Side-chain swaps in an antibody Fv against a NET domain-containing protein

The target was a NET domain-containing protein from a viral metagenome: MDTQTKNPLTEEETPRPPPPPPPPIDVNKLIKKLEKEGMEKTALLNSKEIDDPNIMIHELTKIMTDGDKEFKEKTGRNMTYAEMRAAYG

The starting Fv, numbered sequentially along each chain, was: VH: EVQLQQSGTVLARPGASVKMSCEASGYAFDINYTHWVKQRPGQGLEWIGAINPYLDEISYIQKFKGKAKLTAVTSTTSVYMELSSLTNEDSAVYYCTLELFFTGLQYWGQGTLVTVSA VL: EIVLTQSPVTLSVTPGDSVSLSCRASRDIGNDLHWFQQTSHESPRLLIKYASTLVSGIPSRFSGSGSGTDFTLSINSVETEDFGMYFCQQALSMPLTFGGGTKLEIK

A model of the two together, with the target as the first chain:
């Protein structure tokens, strides 16, 4: 038994359409932003004349982990190896 | 100074599994990749995979998917590789190598020799 | 995966000769190409990063050139400690890959 029914669309008056979806994230633009910010932070770090290599390693690590956190917040995923190299390599 | 110390020589039977270690010293565990490389006697270098424990990222080349398993313990700055279903083709030296801040594979362990005897 | 083809497979030279080793990539990899040396029973040693940047502590007789798909490692006036294996390695993307190697041996 076939009970399928199709209602024709009847419309004298239309409600306001829903807002458009947000634009997709431009990953390449985000990576360029992270690269620029990382270069600026690294230049500041170098101006402090830090002698302890462990402190330097820690500070460079923080630049990269903060960048990955922002990337993940905006894209819903971590950066790939290639993306990490593009931003911080 | 960054140093990588690998676990010792393994003698194994076909079909067994082996788990080897790579312990880093002189560097805090962080957002850097540890890579694993195979070299059979008289042969070239073969990239197996890499692990980044901070990102929970593990990657393998296709040949080693299901053969190799990488894990890490952050409290000891150690990375492990397990090889399963060993055959004589798995007889090789296995290197771990650390890539700090994308400056290349500069730091290498001394290698772990695995010998699988039929 | 990106295939790296090294040539020649073997290069026999006398100390003092100058040599060039070739690495060709299966696709454009920019400058994301590293060179390694391995002498017998030792771990590989990074010589050149990013096609042409000499690693600190590596003798200046080593140099690298090329970009895209064709890369060259040059050794000016080979010394006895230079004999061994040389590998190129691409770092553009995972899976990372090595070339098959060139053996530099004494003639």
């Amino acid at each position: 038994m076939d009970t399928q029914t199709k209602n024709p669309l009847t419309e004298e008056e239309t409600p306001r359409p829903p807002p458009p979806p947000p634009p997709p994230i431009d990953v390449n633009k985000l990576i360029k932003k992270l690269e620029k910010e990382g270069m600026e932070k690294t230049a500041l770090l170098n101006s402090k004349e830090i002698d302890d290599p462990n402190i330097m390693i820690h500070e460079l690590t923080k630049i990269m982990t903060d960048g990955d956190k922002e990337f993940k917040e905006k894209t819903g995923r971590n950066m790939t190896y290639a993306e990490m190299r593009a931003a911080y390599g | 100074e960054v140093q990588l110390q690998q676990s010792g020589t393994v003698l194994a039977r076909p079909g067994a599994s082996v788990k080897m270690s790579c312990e880093a010293s002189g560097y805090a565990f962080d957002i850097n990749y540890t890579h694993w490389v195979k070299q059979r006697p008289g042969q070239g270098l073969e990239w197996i995979g890499a692990i980044n424990p901070y990102l929970d990222e593990i990657s393998y080349i296709q040949k080693f998917k299901g053969k190799a398993k990488l894990t890490a313990v952050t409290s000891t700055t150690s990375v492990y590789m397990e090889l399963s279903s060993l055959t004589n083709e798995d007889s090789a030296v296995y290197y771990c190598t650390l890539e700090l801040f994308f400056t290349g594979l500069q730091y290498w362990g001394q290698g772990t020799l695995v010998t699988v005897s039929a | 995966e990106i295939v790296l083809t090294q040539s020649p497979v073997t290069l026999s030279v006398t100390p003092g000769d100058s040599v060039s080793l070739s690495c060709r990539a299966s696709r454009d990899i920019g400058n994301d190409l590293h060179w390694f040396q391995q002498t017998s029973h030792e771990s590989p040693r990074l010589l050149i990063k990013y096609a042409s940047t000499l690693v600190s502590g590596i003798p200046s007789r080593f140099s690298g050139s090329g970009s895209g798909t064709d890369f060259t490692l040059s050794i000016n006036s080979v010394e006895t400690e230079d004999f061994g294996m040389y590998f190129c390695q691409q770092a553009l993307s995972m899976p990372l890959t090595f070339g098959g190697g060139t053996k530099l041996e004494i003639k």

All structures and binding effects described here were predicted rather than measured.

The first candidate, light-chain S93E+M94L, outperformed the starting design in silico and became the baseline. In CDR-L3, L94 packed against target Y81 as methionine had, while position 93 only grazed that ring before and after. Leucine is less flexible and may have suited the aromatic surface, but the contacts did not single out either swap.

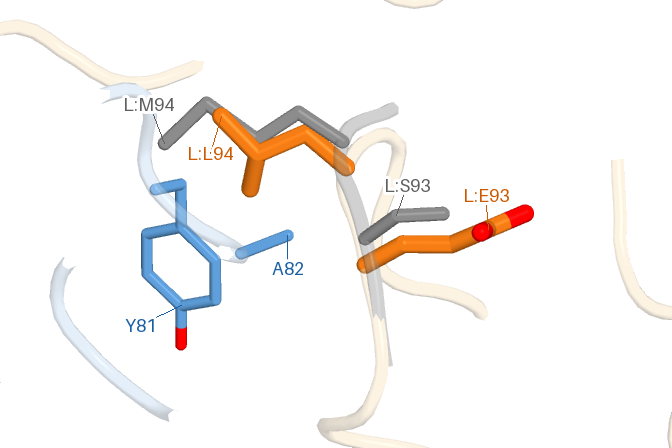
Light-chain S93E+M94L near target Y81 and A82, with old side chains gray, new ones orange and target residues blue. Here and below, any dashes link polar atoms that lie close in one sampled model; the text goes by what most predictions agree on, which may be fewer bonds.

Heavy-chain L55N+F102Y sharply reduced predicted binding. In CDR-H2, L55 had lain against target D68, N78 and M84, whereas asparagine kept only N78 and lost the backbone hydrogen bond to it. In CDR-H3, Y102 gained a backbone hydrogen bond to target R85 but gave up target Y88 and G89. The thinner packing may have been the cost, though neither swap could be blamed alone.

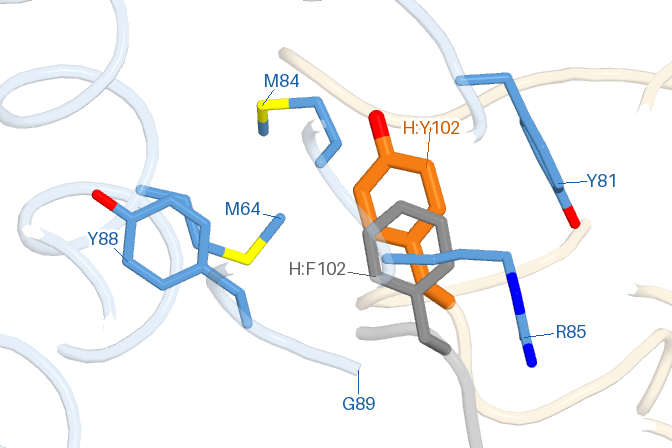
Heavy-chain F102Y with target M64, Y81, M84, R85, Y88 and G89.

Heavy-chain I31V+Y33D underperformed the baseline in silico. The pose shifted, and CDR-H1 position 31 left target M64 and M84 to lie against target H58, T61 and K62. Y33 had packed on target Y81, which aspartate hardly reached. Two shorter side chains, one of them charged, probably covered this largely nonpolar surface less well.

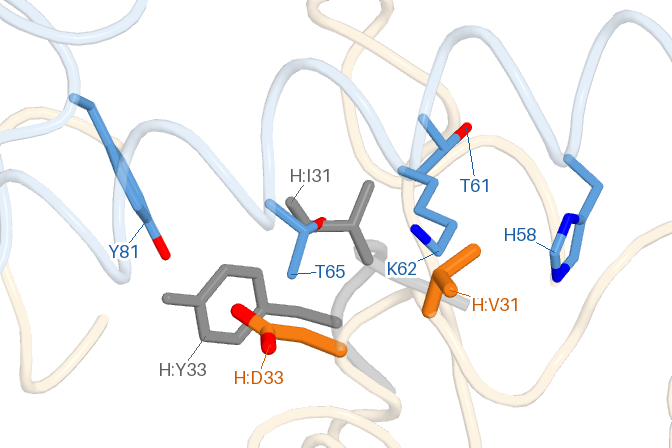
Heavy-chain I31V+Y33D with target H58, T61, K62, T65 and Y81, the old binder overlaid on the new pose.

Heavy-chain N32P+D56G was predicted to be severely damaging. N32 had only brushed target T61 and M64, and D56 target N78; neither replacement made a lasting contact. The pose moved, taking heavy-chain I31 off target T65 and M84. Proline restricts a backbone and glycine loosens it, so altered CDR-H1 and CDR-H2 shapes were a plausible cause.

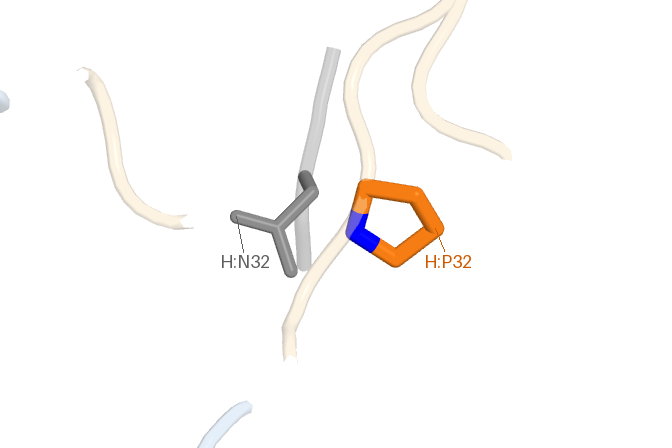
Heavy-chain N32P, with the old binder overlaid on the new pose and no target residue near enough to draw.

With heavy-chain F101L plus light-chain L92F, predicted binding fell steeply. F101 had spanned target I57, L60, T61 and M64, while leucine reached only L60 and M64. The new CDR-L3 phenylalanine hydrogen-bonded to target R85 through its backbone, but heavy-chain L55 lost its bond to target N78. The broad ring at 101 may have been hard to replace, although the pairing left that uncertain.

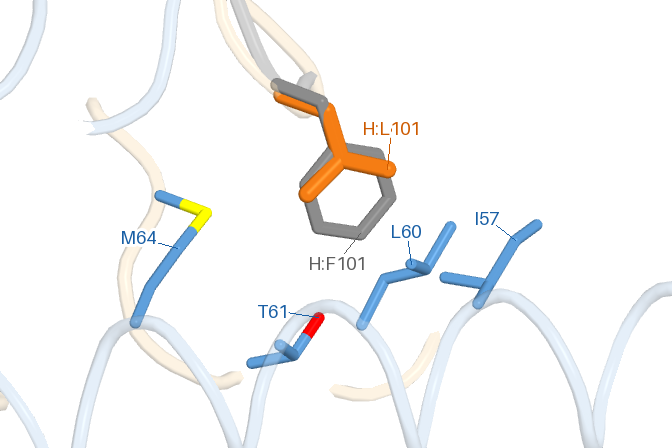
Heavy-chain F101L with target I57, L60, T61 and M64, the old binder overlaid on the new pose.

Heavy-chain L55N+E99R improved predicted binding and was carried forward as the baseline. N55 again gave up target D68 and M84, but this time kept the backbone hydrogen bond to target N78. In CDR-H3, E99 had hydrogen-bonded to target Y81; arginine instead packed against target R85 and bonded to the backbone of target G89. Heavy-chain F101 moved from target I57, L60 and T61 onto Y81, M84 and R85. Two neighboring positive charges would ordinarily repel, so the new bond and repacked loop may have outweighed that penalty.

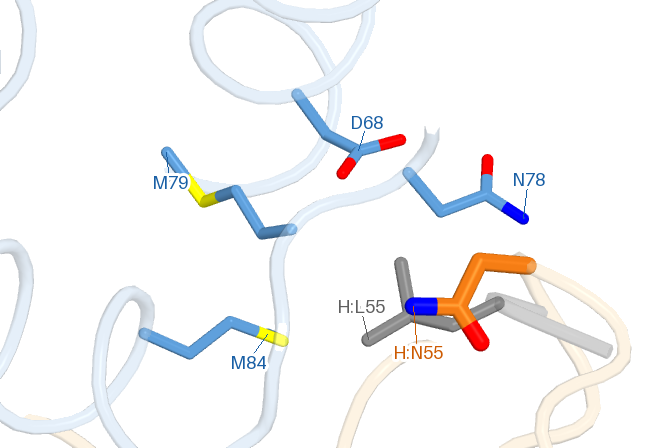
Heavy-chain L55N with target D68, N78, M79 and M84.

Light-chain E93I left predicted binding essentially unchanged and was not kept. Both side chains merely skimmed target Y81. Indifference to charge or hydrophobicity suggested that this position contributed little.

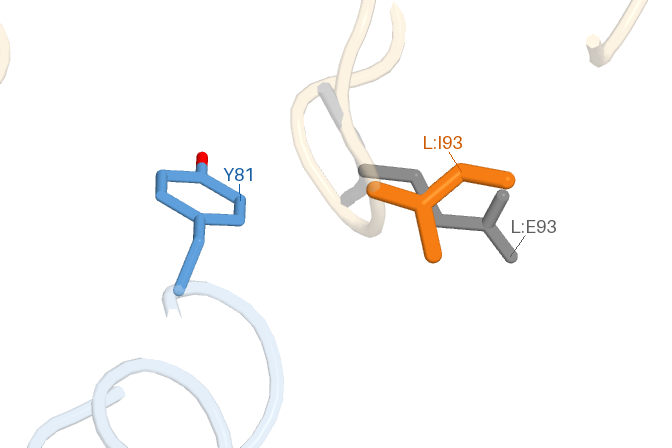
Light-chain E93I beside target Y81.

Heavy-chain Y27T plus light-chain D32Q underperformed in silico. Y27, in CDR-H1, had rested on target H58, whereas threonine only brushed target I57. Neutral glutamine in CDR-L1 could not sustain the salt bridge from D32 to target R85. The hydrogen bonds from light-chain A91 to target R85 and from heavy-chain R99 to target G89 also vanished. Bonds gained elsewhere apparently did not compensate.

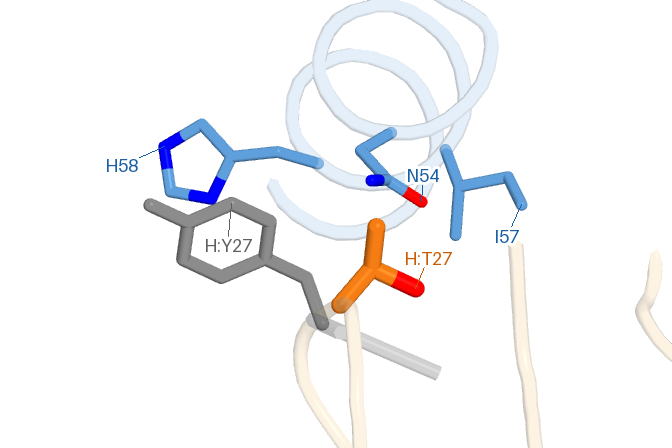
Heavy-chain Y27T with target N54, I57 and H58.

Heavy-chain R99P plus light-chain Y50E greatly reduced predicted binding. Proline lost the arginine's contacts with target R85 and G89, and the CDR-L2 glutamate lost the tyrosine's faint touch on the same pair. The pose shifted, and heavy-chain F101 returned to target I57 and L60. Proline cannot donate a hydrogen bond and may also have distorted CDR-H3.

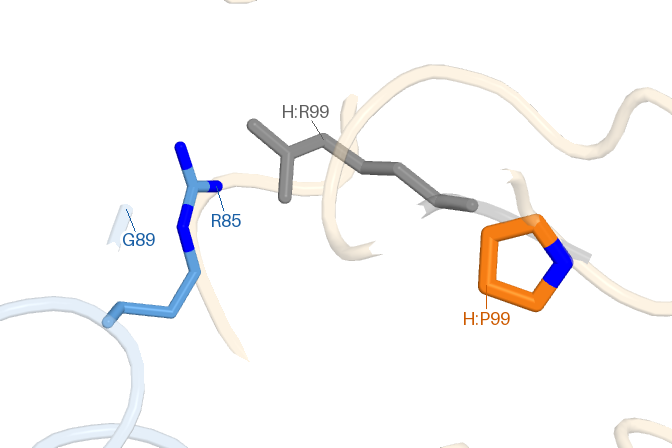
Heavy-chain R99P with target R85 and G89.

Heavy-chain F102Y, on its own, was predicted to be advantageous and entered the baseline. By then F102 lay against target L60, I63, M64 and Y88, with a backbone-to-backbone hydrogen bond to Y88. Tyrosine kept all of this and extended to target G38 and T42, probably because its hydroxyl added reach. The same swap had belonged to a much poorer candidate when position 99 was glutamate and the ring faced target Y81 and M84. Its value thus seemed to depend on where the loop placed it.

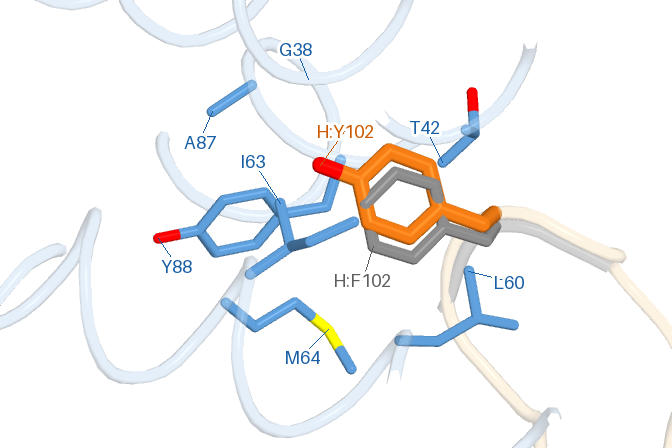
Heavy-chain F102Y with target G38, T42, L60, I63, M64, A87 and Y88.

Heavy-chain Y54K plus light-chain Y50N was predicted to be tolerated, and the baseline stayed. Y54, in CDR-H2, had packed on target T65 and D68. Lysine only grazed target D68 and N78, forming no salt bridge, while N50 lost a marginal contact with target R85 and G89. Neither tyrosine appeared essential.

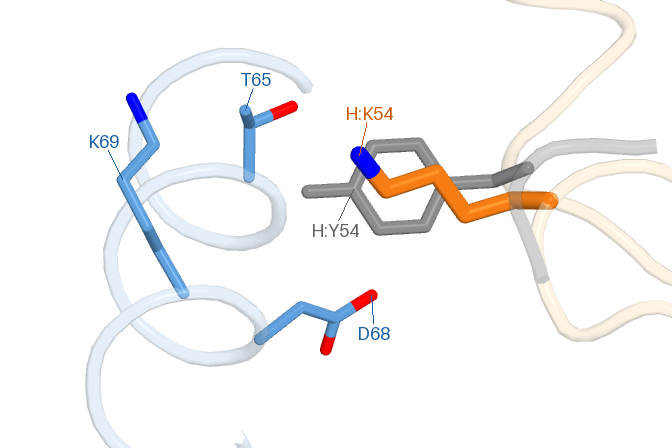
Heavy-chain Y54K with target T65, D68 and K69.

Heavy-chain Y54K plus light-chain N31R also performed about level with the baseline in silico and was set aside. Lysine again traded the ring's packing for a light touch, here on target T65 and D68. Position 31 in CDR-L1 had no stable target contact as either residue, so the added positive charges apparently found no useful partner.

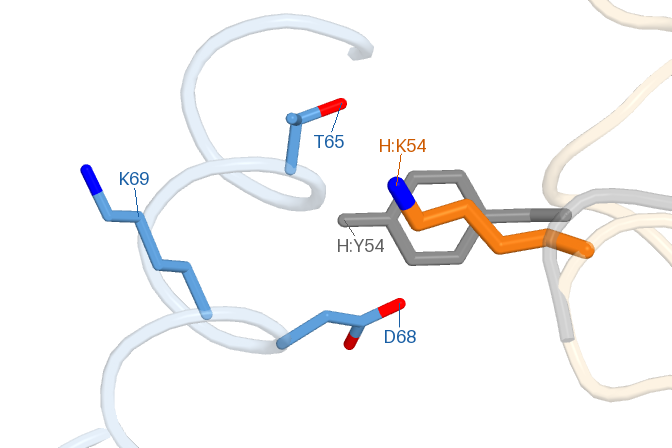
Heavy-chain Y54K, from its pairing with light-chain N31R, near target T65, D68 and K69.

Heavy-chain R99G+F101V was predicted to be highly damaging. R99 had engaged target R85 and G89, and F101 had covered target M64, M84, R85 and Y88. The candidate could not be placed reliably on the target, so its contacts could not be read. Shrinking two large side chains presumably stripped CDR-H3 of much of its grip.

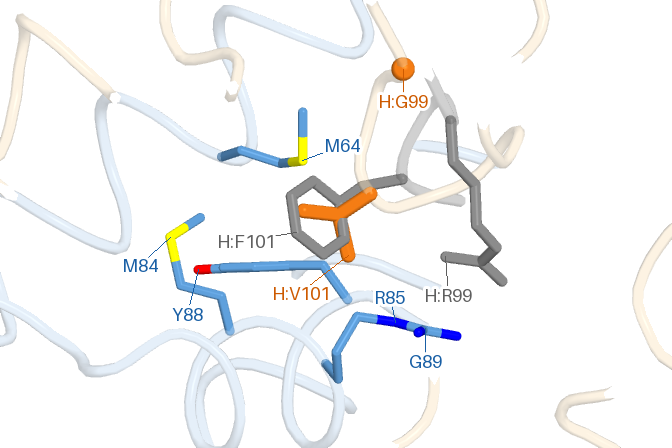
Heavy-chain R99G+F101V with target M64, M84, R85, Y88 and G89.

Predicted binding was about the same with heavy-chain L100I, which was not adopted. Isoleucine, branched nearer the backbone, lost leucine's packing on target I57. That CDR-H3 contact therefore seemed dispensable.

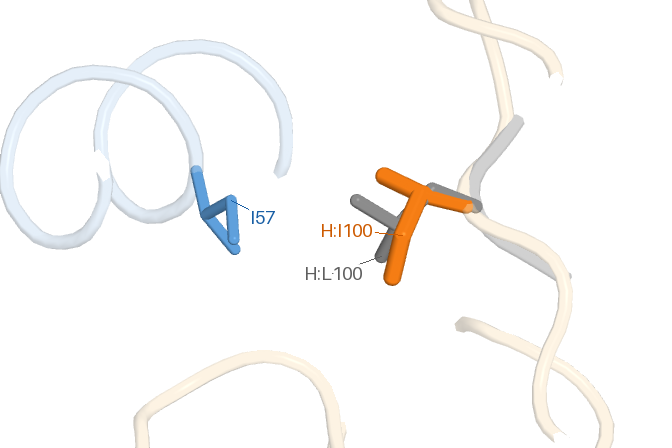
Heavy-chain L100I near target I57.

Heavy-chain Y102R plus light-chain L96G underperformed by a wide margin in silico. Arginine kept target G38, T42 and Y88 and added hydrogen bonds to the target backbone around A87 to G89, but abandoned target L60, I63 and M64. Glycine in CDR-L3 lost a slight contact with target Y81. The polar bonds probably could not repay the lost hydrophobic packing, though the glycine may have shared the blame.

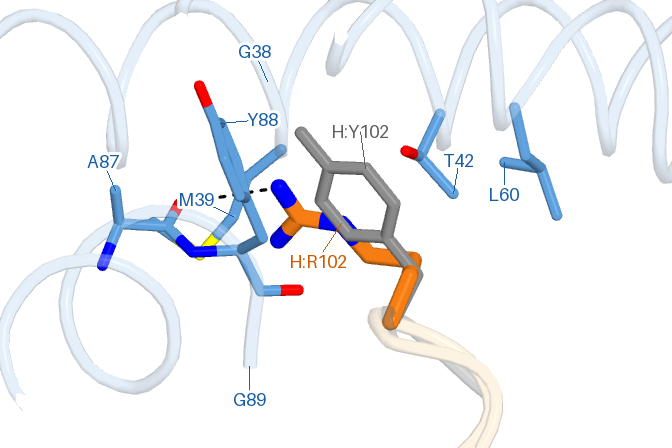
Heavy-chain Y102R with target G38, M39, T42, L60, A87, Y88 and G89.

The best design combined heavy-chain L55N+E99R+F102Y with light-chain S93E+M94L. It far outperformed the start in silico, with a confidently predicted interface, and its sequence was: VH: EVQLQQSGTVLARPGASVKMSCEASGYAFDINYTHWVKQRPGQGLEWIGAINPYNDEISYIQKFKGKAKLTAVTSTTSVYMELSSLTNEDSAVYYCTLRLFYTGLQYWGQGTLVTVSA VL: EIVLTQSPVTLSVTPGDSVSLSCRASRDIGNDLHWFQQTSHESPRLLIKYASTLVSGIPSRFSGSGSGTDFTLSINSVETEDFGMYFCQQALELPLTFGGGTKLEIK

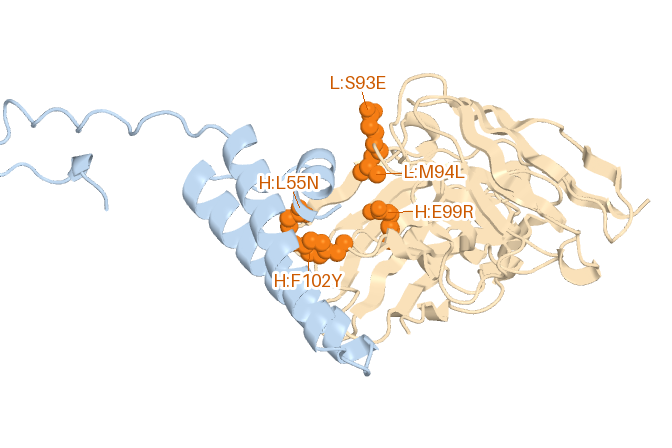
The whole final complex, with the target pale blue, the binder pale orange and side chains differing from the start as orange spheres.

For this target, the predictions favored large CDR-H3 side chains against the helices: an aromatic ring at heavy-chain 101 over target M64, M84, R85 and Y88, and tyrosine at 102 reaching from target L60, I63 and M64 to G38 and T42. That arrangement came with arginine at heavy-chain 99, bonded to the backbone of target G89. Around it, they favored an acid at light-chain 32 for target R85, hydrophobic cover for target M64 from heavy-chain I31, and packing on target Y81 from heavy-chain Y33 and light-chain L94. Heavy-chain 54 and 100 and light-chain 31 and 93 had more latitude. Most of the warnings came from paired swaps, but the predictions argued against shrinking the central side chains, trading the ring at 102 for a charge, neutralizing light-chain D32, and putting proline or glycine into the contact loops.